# Recognition of a DUF3572 protein by a nanobody

The target was a DUF3572 domain-containing protein from Kiloniellaceae.

Target sequence: MISEKEQAEQLAASALSWIAQDPDRLGRFLAICGVGPAEIRERVGDPAFMGGILDFLLAHEPDLIEFAEWAGVEPSFPMQIRPALPGGEDYHYS

Starting nanobody, numbered sequentially along the chain: QVQLVESGGGLVQPGGSLRLSCAASGFPRKPIVMAWFRQAPGKEREGVSWLYTYDGETTYVDSVKDRFTISRHNANNTVYLQMNMLKPEDTAIYYCAASTSILATREPSDYDYWGQGTQVTVSS

Here is the predicted structure of the unmutated complex.
Amino acid sequence: MISEKEQAEQLAASALSWIAQDPDRLGRFLAICGVGPAEIRERVGDPAFMGGILDFLLAHEPDLIEFAEWAGVEPSFPMQIRPALPGGEDYHYS
Amino acid sequence: QVQLVESGGGLVQPGGSLRLSCAASGFPRKPIVMAWFRQAPGKEREGVSWLYTYDGETTYVDSVKDRFTISRHNANNTVYLQMNMLKPEDTAIYYCAASTSILATREPSDYDYWGQGTQVTVSS
Repeated sequence: MISEKEQAEQLAASALSWIAQDPDRLGRFLAICGVGPAEIRERVGDPAFMGGILDFLLAHEPDLIEFAEWAGVEPSFPMQIRPALPGGEDYHYS
Repeated sequence: QVQLVESGGGLVQPGGSLRLSCAASGFPRKPIVMAWFRQAPGKEREGVSWLYTYDGETTYVDSVKDRFTISRHNANNTVYLQMNMLKPEDTAIYYCAASTSILATREPSDYDYWGQGTQVTVSS
């Protein structure tokens, strides 16, 4: 269903909105992605960038748990939906 | 309760200046973007200026670039619009707007929170 990809994109956008509310968290995200803050507005339509937002959450469990509480989703949901965005097939690489 | 309250409008001569203020309160989540829109008589509401809270970036439509400056007070949700070199075509009701979504564009439909507006009239 197109709803899985759409759900993943909506979740990633929600996550970035949450990340952007904390200057330290946003700074870490941007440093990892190698982009500046102005590039966010250009990149939010790009599914690969959105996958990178979910990867940021999945790499740091305390952030993931806090975001899940903030968003009202199960903490397992970002991992479950990650494959719907580019680069999410990497479970066979790890 | 989310509230946006504009002030500072009025009547001014061409070439004059006004400073609009927008006091924002009651947001459970901080806005991602704060913006000014305006609506002239008989026209559609149009964007004027945007301030992105996460990086402080400001943008403007071409017709007001170099004449208007959007800014905010440090540590709170008060946003200003300094309007210099005012022209009769700047006459409009000016609205403060805000969105908590990173996906908000310049389109009015992307903004969930609006003030009631303040009238700016540029006339001799």

All structures and binding effects described here were computed, not measured.

## 1. p.Tyr52Gln and p.Ile102His

In terms of binding the target, p.Tyr52Gln in CDR2 and p.Ile102His in CDR3 were predicted to make the binder inferior to the starting design. Both put more polar groups in place of largely hydrophobic side chains. Neither molecule could be placed reliably on the target, so contacts offered no explanation. The starting design remained the current lead.

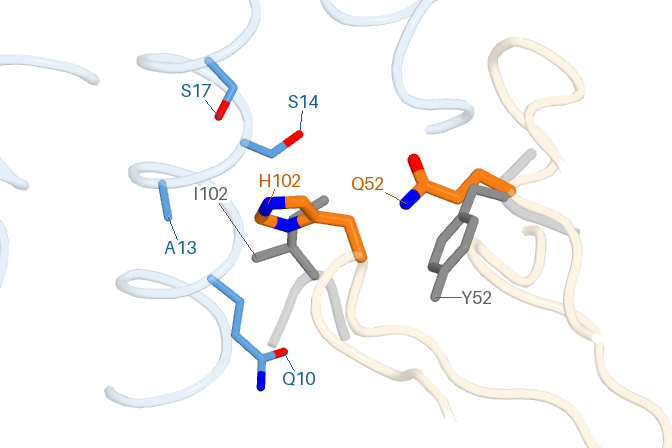
The changes p.Ile102His and p.Tyr52Gln near target Gln10, Ala13, Ser14 and Ser17, with the old binder laid onto the new pose (old side chains gray, new ones orange, target residues blue). These views use one predicted model apiece and draw its polar contacts as dashes; the description keeps to bonds found in a majority of the models.

## 2. p.Arg29Leu, p.Ile32Pro and p.Tyr52Glu

For p.Arg29Leu and p.Ile32Pro in CDR1, together with p.Tyr52Glu, the computed binding verdict was unfavorable. The mutant lost a positive charge, gained a negative one and acquired a proline that would restrict the CDR1 backbone. Its position on the target was uncertain, and the changes were dropped.

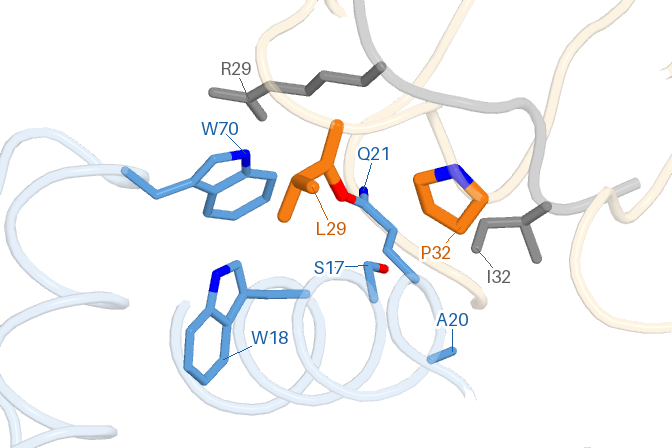
The changes p.Arg29Leu and p.Ile32Pro with target Ser17, Trp18, Ala20, Gln21 and Trp70.

## 3. p.Tyr54Asp, p.Asp55Gln and p.Leu103Ile

Introduced into the starting binder, p.Tyr54Asp, p.Asp55Gln and p.Leu103Ile were a predicted setback for binding. CDR2 gave up an aromatic ring and had a negative charge shifted by one position, while CDR3 gained a β-branched residue. No dependable model of the complex emerged to show which mattered.

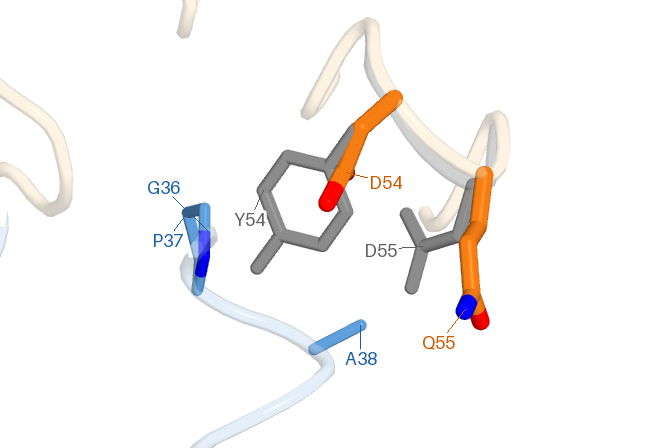
The changes p.Tyr54Asp and p.Asp55Gln near target Gly36, Pro37 and Ala38, with the old binder superimposed on the new pose.

## 4. p.Lys30His, p.Glu57Asp and p.Ile102Lys

The changes p.Lys30His, p.Glu57Asp and p.Ile102Lys made the binder inferior to the current lead in modelled binding. The sharpest chemical difference lay at binder position 102, where a hydrocarbon side chain became charged. With the binding mode unresolved, the loss could not be assigned to it.

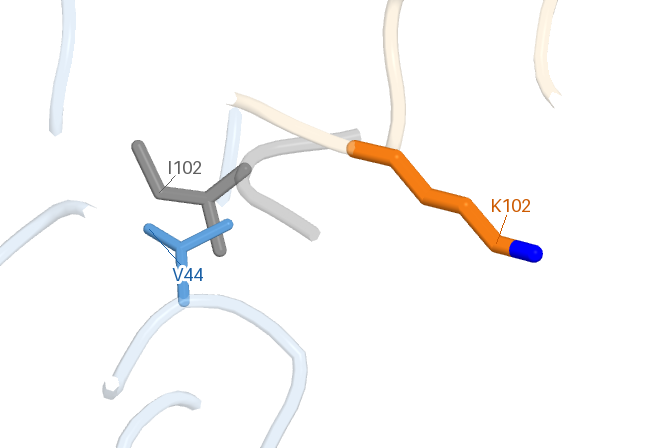
The change p.Ile102Lys beside target Val44, with the old binder laid onto the new pose.

## 5. p.Arg29Ile, p.Tyr54His and p.Leu103Tyr

On p.Arg29Ile, p.Tyr54His and p.Leu103Tyr, the predicted verdict was unfavorable. A more hydrophobic CDR1, a smaller ring in CDR2 and a bulky aromatic in CDR3 did not add up to a well-defined interface. The starting design stayed in place.

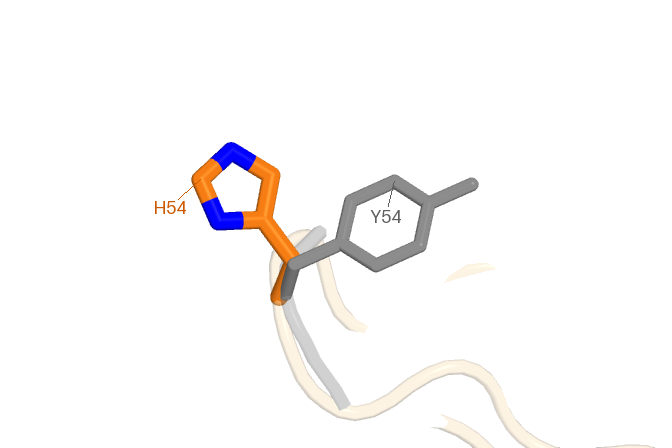
The change p.Tyr54His, with the old binder overlaid on the new pose and no target residue close enough to draw.

## 6. p.Tyr52Asn and p.Ser101Phe

In this binder, p.Tyr52Asn with p.Ser101Phe was a computed setback for binding. The pair took an aromatic ring out of CDR2 and put one into CDR3. The mutant found no convincing orientation on the target, which left the cause open.

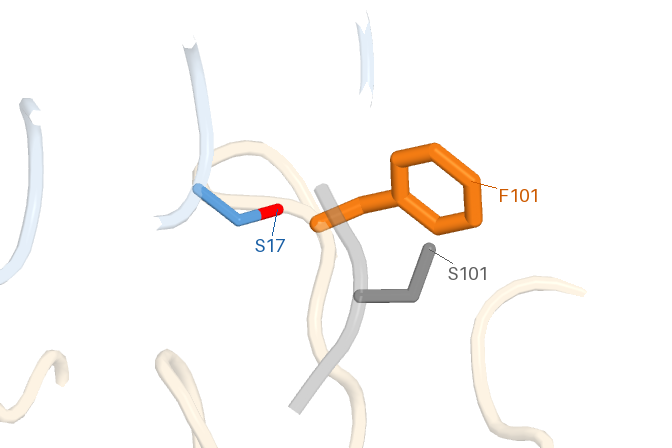
The change p.Ser101Phe beside target Ser17.

## 7. p.Ile32Val, p.Tyr52Phe and p.Leu103Pro

With p.Ile32Val, p.Tyr52Phe and p.Leu103Pro, binding was expected to be inferior to that of the current lead. The first two changes were conservative, removing a single carbon and a hydroxyl, whereas proline deprived CDR3 of a backbone NH and some flexibility. There were again no trustworthy contacts to interpret.

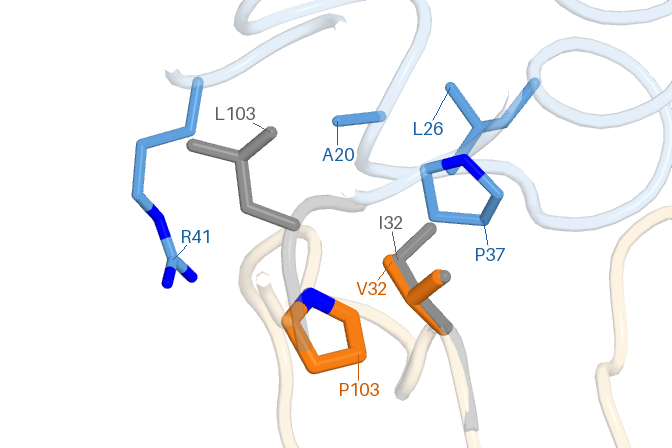
The changes p.Leu103Pro and p.Ile32Val near target Ala20, Leu26, Pro37 and Arg41, with the old binder laid onto the new pose.

## 8. p.Tyr52Met, p.Asp55Asn and p.Ser101Pro

For p.Tyr52Met, p.Asp55Asn and p.Ser101Pro, the modelled binding verdict was unfavorable. A ring became a flexible thioether, a carboxylate became a neutral amide, and CDR3 received a backbone constraint. The complex was too uncertain to explain the result, and the starting design was still the current lead.

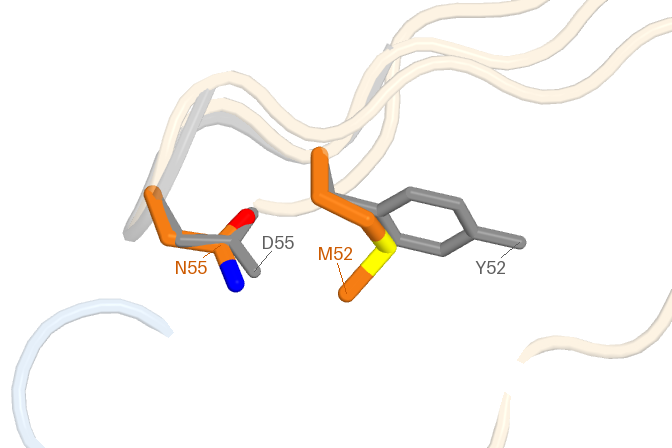
The changes p.Asp55Asn and p.Tyr52Met, with the old binder superimposed on the new pose and no target residue within drawing distance.

## 9. p.Tyr52Trp and p.Ile102Val

Introduced together, p.Tyr52Trp and p.Ile102Val were a predicted improvement for binding. For the first time, the nanobody took up a well-defined position. Its Trp52 lay against target Arg41, while its Val102 nestled among target Ala13, Leu16, Ser17 and Val44 and formed a backbone hydrogen bond to Ser17.

An indole offers a broad, electron-rich surface that suits arginine. Valine, one carbon smaller than isoleucine, may have fitted the mostly apolar patch more easily and let the backbone approach. The two contributions could not be separated, and both changes were carried forward.

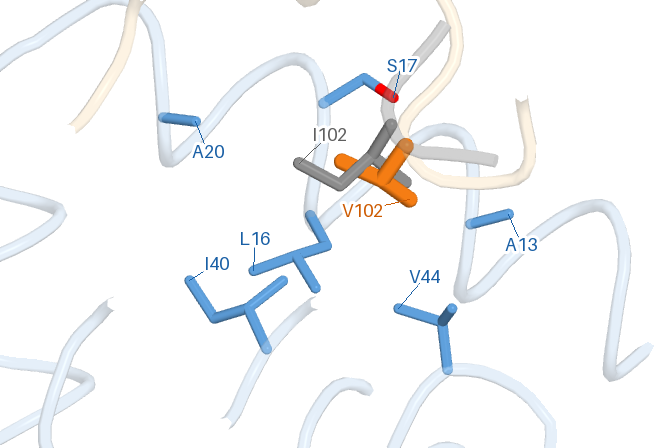
The change p.Ile102Val among target Ala13, Leu16, Ser17, Ala20, Ile40 and Val44.

## 10. p.Arg29Asn and p.Leu103Met

In terms of predicted binding, p.Arg29Asn and p.Leu103Met made the binder superior to the current lead. Binder Arg29 had rested against target Trp70. Asn29 kept that contact, added a hydrogen bond to Trp70 and also met target Gln21. Binder Met103 covered target Ala13 and Val44, as leucine had.

The new contacts suggested that a short amide suited this site, although the more pliable methionine may also have helped. This mutant became the current lead.

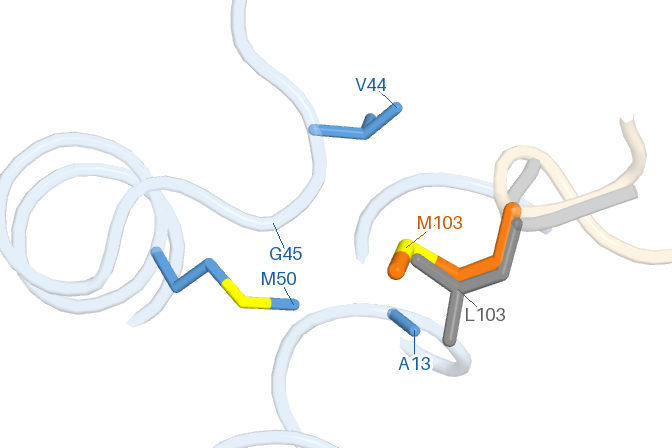
The change p.Leu103Met with target Ala13, Val44, Gly45 and Met50.

## 11. p.Asn29Asp and p.Ser101Val

For p.Asn29Asp with p.Ser101Val, the computed verdict was strongly unfavorable. Binder Asp29 preserved the contacts with target Gln21 and Trp70, hydrogen bond included, and Val101 only grazed target Ser17, like the serine before it. The differences appeared elsewhere: binder Val102 lost its hold on target Ala13 and Val44, while binder Tyr54 gained a hydrogen bond to the backbone of target Pro37.

A branched neighbor may have displaced Val102, or the charge at position 29 may have been costly to desolvate. Neither change was kept.

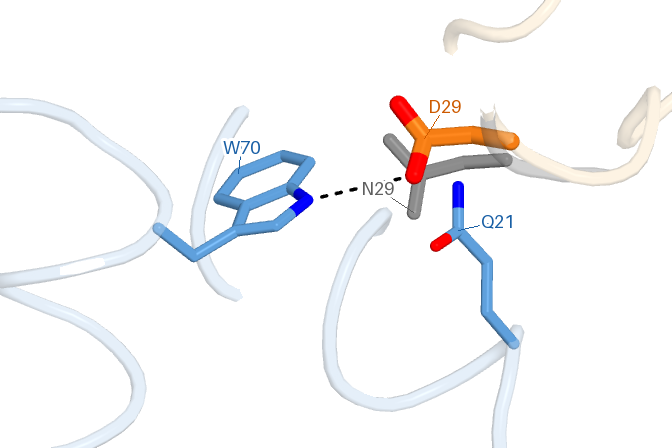
The change p.Asn29Asp beside target Gln21 and Trp70.

## 12. p.Lys30Arg and p.Tyr54Ser

Introduced into the current lead, p.Lys30Arg and p.Tyr54Ser were a major setback for predicted binding, and the nanobody no longer had a reliable placement. Binder Lys30 had merely brushed target Gln21. Binder Tyr54, by contrast, had lain against target Ala20, Pro37 and Ile40 while hydrogen-bonding to Arg41. Serine retains a hydroxyl but lacks the ring's reach and apolar surface, making it the likelier cause.

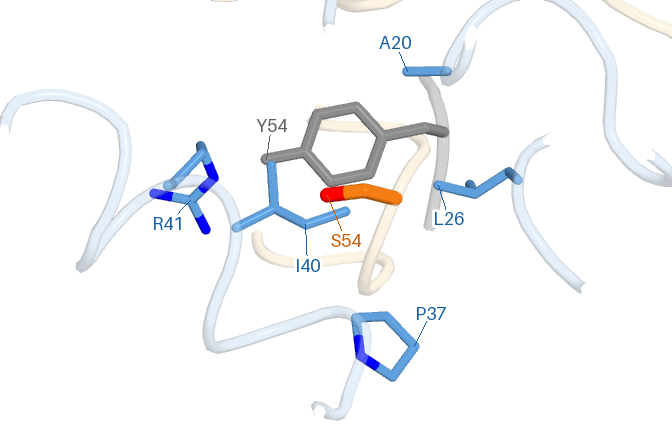
The change p.Tyr54Ser with target Ala20, Leu26, Pro37, Ile40 and Arg41.

## 13. p.Lys30Asn, p.Asp55Glu and p.Val102His

The changes p.Lys30Asn, p.Asp55Glu and p.Val102His were predicted to make the binder far inferior to the current lead. Binder Asp55 had touched target Pro37 and formed a salt bridge with Arg41, a geometry that the longer glutamate might disturb. Histidine was probably too large and polar for the patch around target Ala13 and Leu16 that Val102 had occupied. Both ideas remained inferences, since the mutant had no clear binding mode.

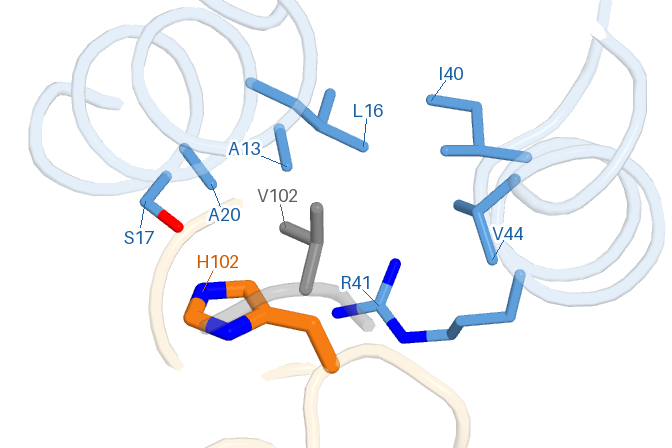
The change p.Val102His among target Ala13, Leu16, Ser17, Ala20, Ile40, Arg41 and Val44.

## 14. p.Asn29Arg and p.Ile32Glu

On p.Asn29Arg with p.Ile32Glu, the modelled verdict was strongly unfavorable, and the complex became ill-defined. Restoring arginine removed the amide that had bonded to target Trp70, but arginine had been compatible with a defined interface in mutant 9. Suspicion therefore fell more on binder position 32, where isoleucine had leaned on target Ser17 and a carboxylate might have been partly buried without a countercharge.

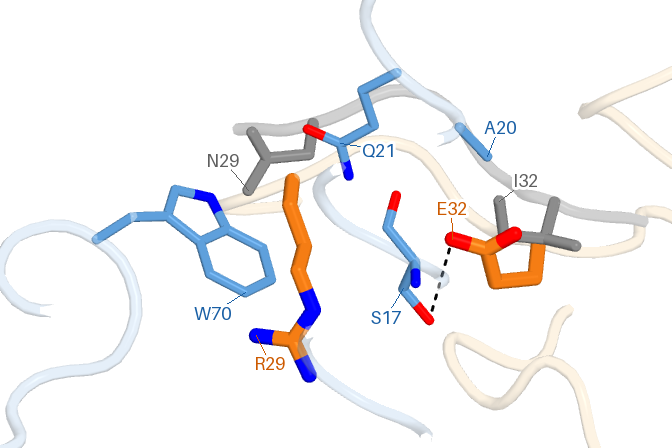
The changes p.Asn29Arg and p.Ile32Glu with target Ser17, Ala20, Gln21 and Trp70.

## 15. p.Tyr54Phe and p.Ser101His

In this binder, p.Tyr54Phe with p.Ser101His was a large computed setback for binding, leaving no credible placement on the target. Phenylalanine kept the ring of Tyr54 but lacked the hydroxyl, the probable partner in its hydrogen bond to target Arg41. Histidine added bulk where binder Ser101 had only skimmed target Ser17. Either could have been responsible, and mutant 10 remained the current lead.

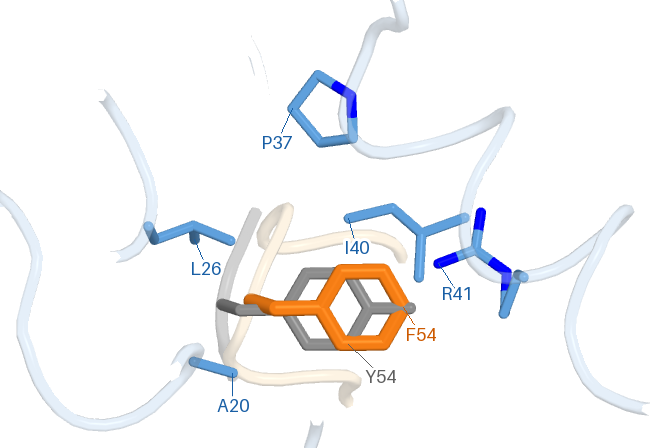
The change p.Tyr54Phe with target Ala20, Leu26, Pro37, Ile40 and Arg41.

## 16. p.Gly56Asp, p.Glu57His and p.Thr105Lys

With p.Gly56Asp and p.Glu57His in CDR2 and p.Thr105Lys in CDR3, binding was expected to be superior to that of the current lead. Binder His57 sat against target Arg41, as glutamate had. Position 56 made no lasting contact before or after, and Lys105 came just within reach of target Arg41 and Val44, whereas threonine had had no steady partner.

Elsewhere, binder Tyr54 now also met target Leu26, and binder Val102 no longer pressed on target Val44. These modest differences did not clearly explain the gain. All three changes were carried forward.

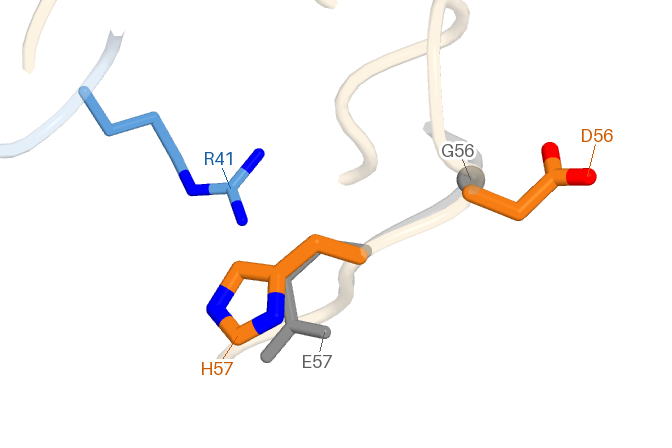
The changes p.Glu57His and p.Gly56Asp near target Arg41.

## 17. p.Tyr54Asp, p.Ser101Asn and p.Val102Thr

For p.Tyr54Asp, p.Ser101Asn and p.Val102Thr, the predicted binding verdict was strongly unfavorable, and the mutant could not be positioned with any certainty. Aspartate replaced the ring that had covered target Ala20, Leu26, Pro37 and Ile40. Threonine, though shaped like valine, brought a hydroxyl to the position that had faced target Ala13 and Leu16, and asparagine enlarged a residue in marginal contact with target Ser17. Added polarity at both apolar patches plausibly accounted for the loss, and the changes were discarded.

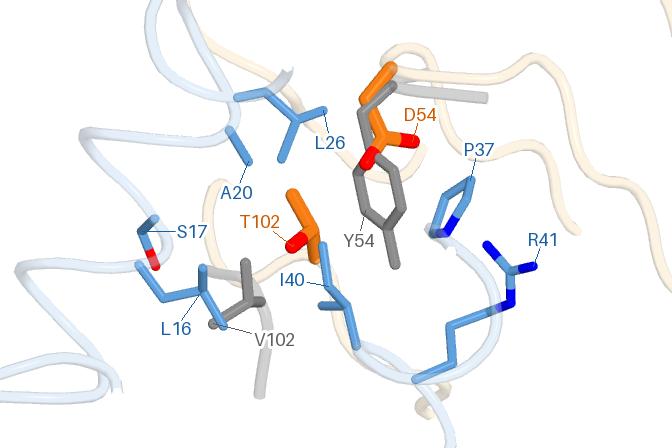
The changes p.Tyr54Asp and p.Val102Thr near target Leu16, Ser17, Ala20, Leu26, Pro37, Ile40 and Arg41, with the mutant laid onto the earlier design's pose.

## The final design and the target's preferences

Mutant 16 was the best design overall, with a confidently modelled interface and far better predicted binding than the starting nanobody. It carried p.Arg29Asn, p.Tyr52Trp, p.Gly56Asp, p.Glu57His, p.Ile102Val, p.Leu103Met and p.Thr105Lys.

Final sequence: QVQLVESGGGLVQPGGSLRLSCAASGFPNKPIVMAWFRQAPGKEREGVSWLWTYDDHTTYVDSVKDRFTISRHNANNTVYLQMNMLKPEDTAIYYCAASTSVMAKREPSDYDYWGQGTQVTVSS

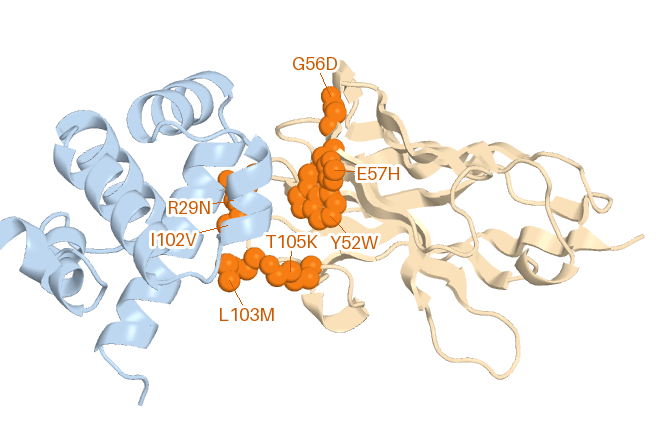
The whole final complex, with the target pale blue, the binder pale orange and the side chains that differ from the start as orange spheres.

The predictions favored a binder whose CDR2 surrounded target Arg41, with a broad indole at position 52, tyrosine at 54, a short acid at 55 for the salt bridge, and histidine at 57. Tyrosine served twice, hydrogen-bonding to the arginine and covering target Ala20, Leu26, Pro37 and Ile40.

In CDR3, they favored a compact hydrophobic residue at 102, set against target Ala13 and Leu16 with its backbone bonded to Ser17, and a flexible apolar one at 103 over target Ala13 and Val44. In CDR1, the preference was for a neutral amide at 29, facing target Gln21 and Trp70.

The predictions argued against replacing binder Tyr54, putting a polar or bulky residue at 102, enlarging Ser101 or placing an acid at 29 or 32. Because every mutant combined several changes, these preferences were inferred from combinations, and none was established for a single residue alone.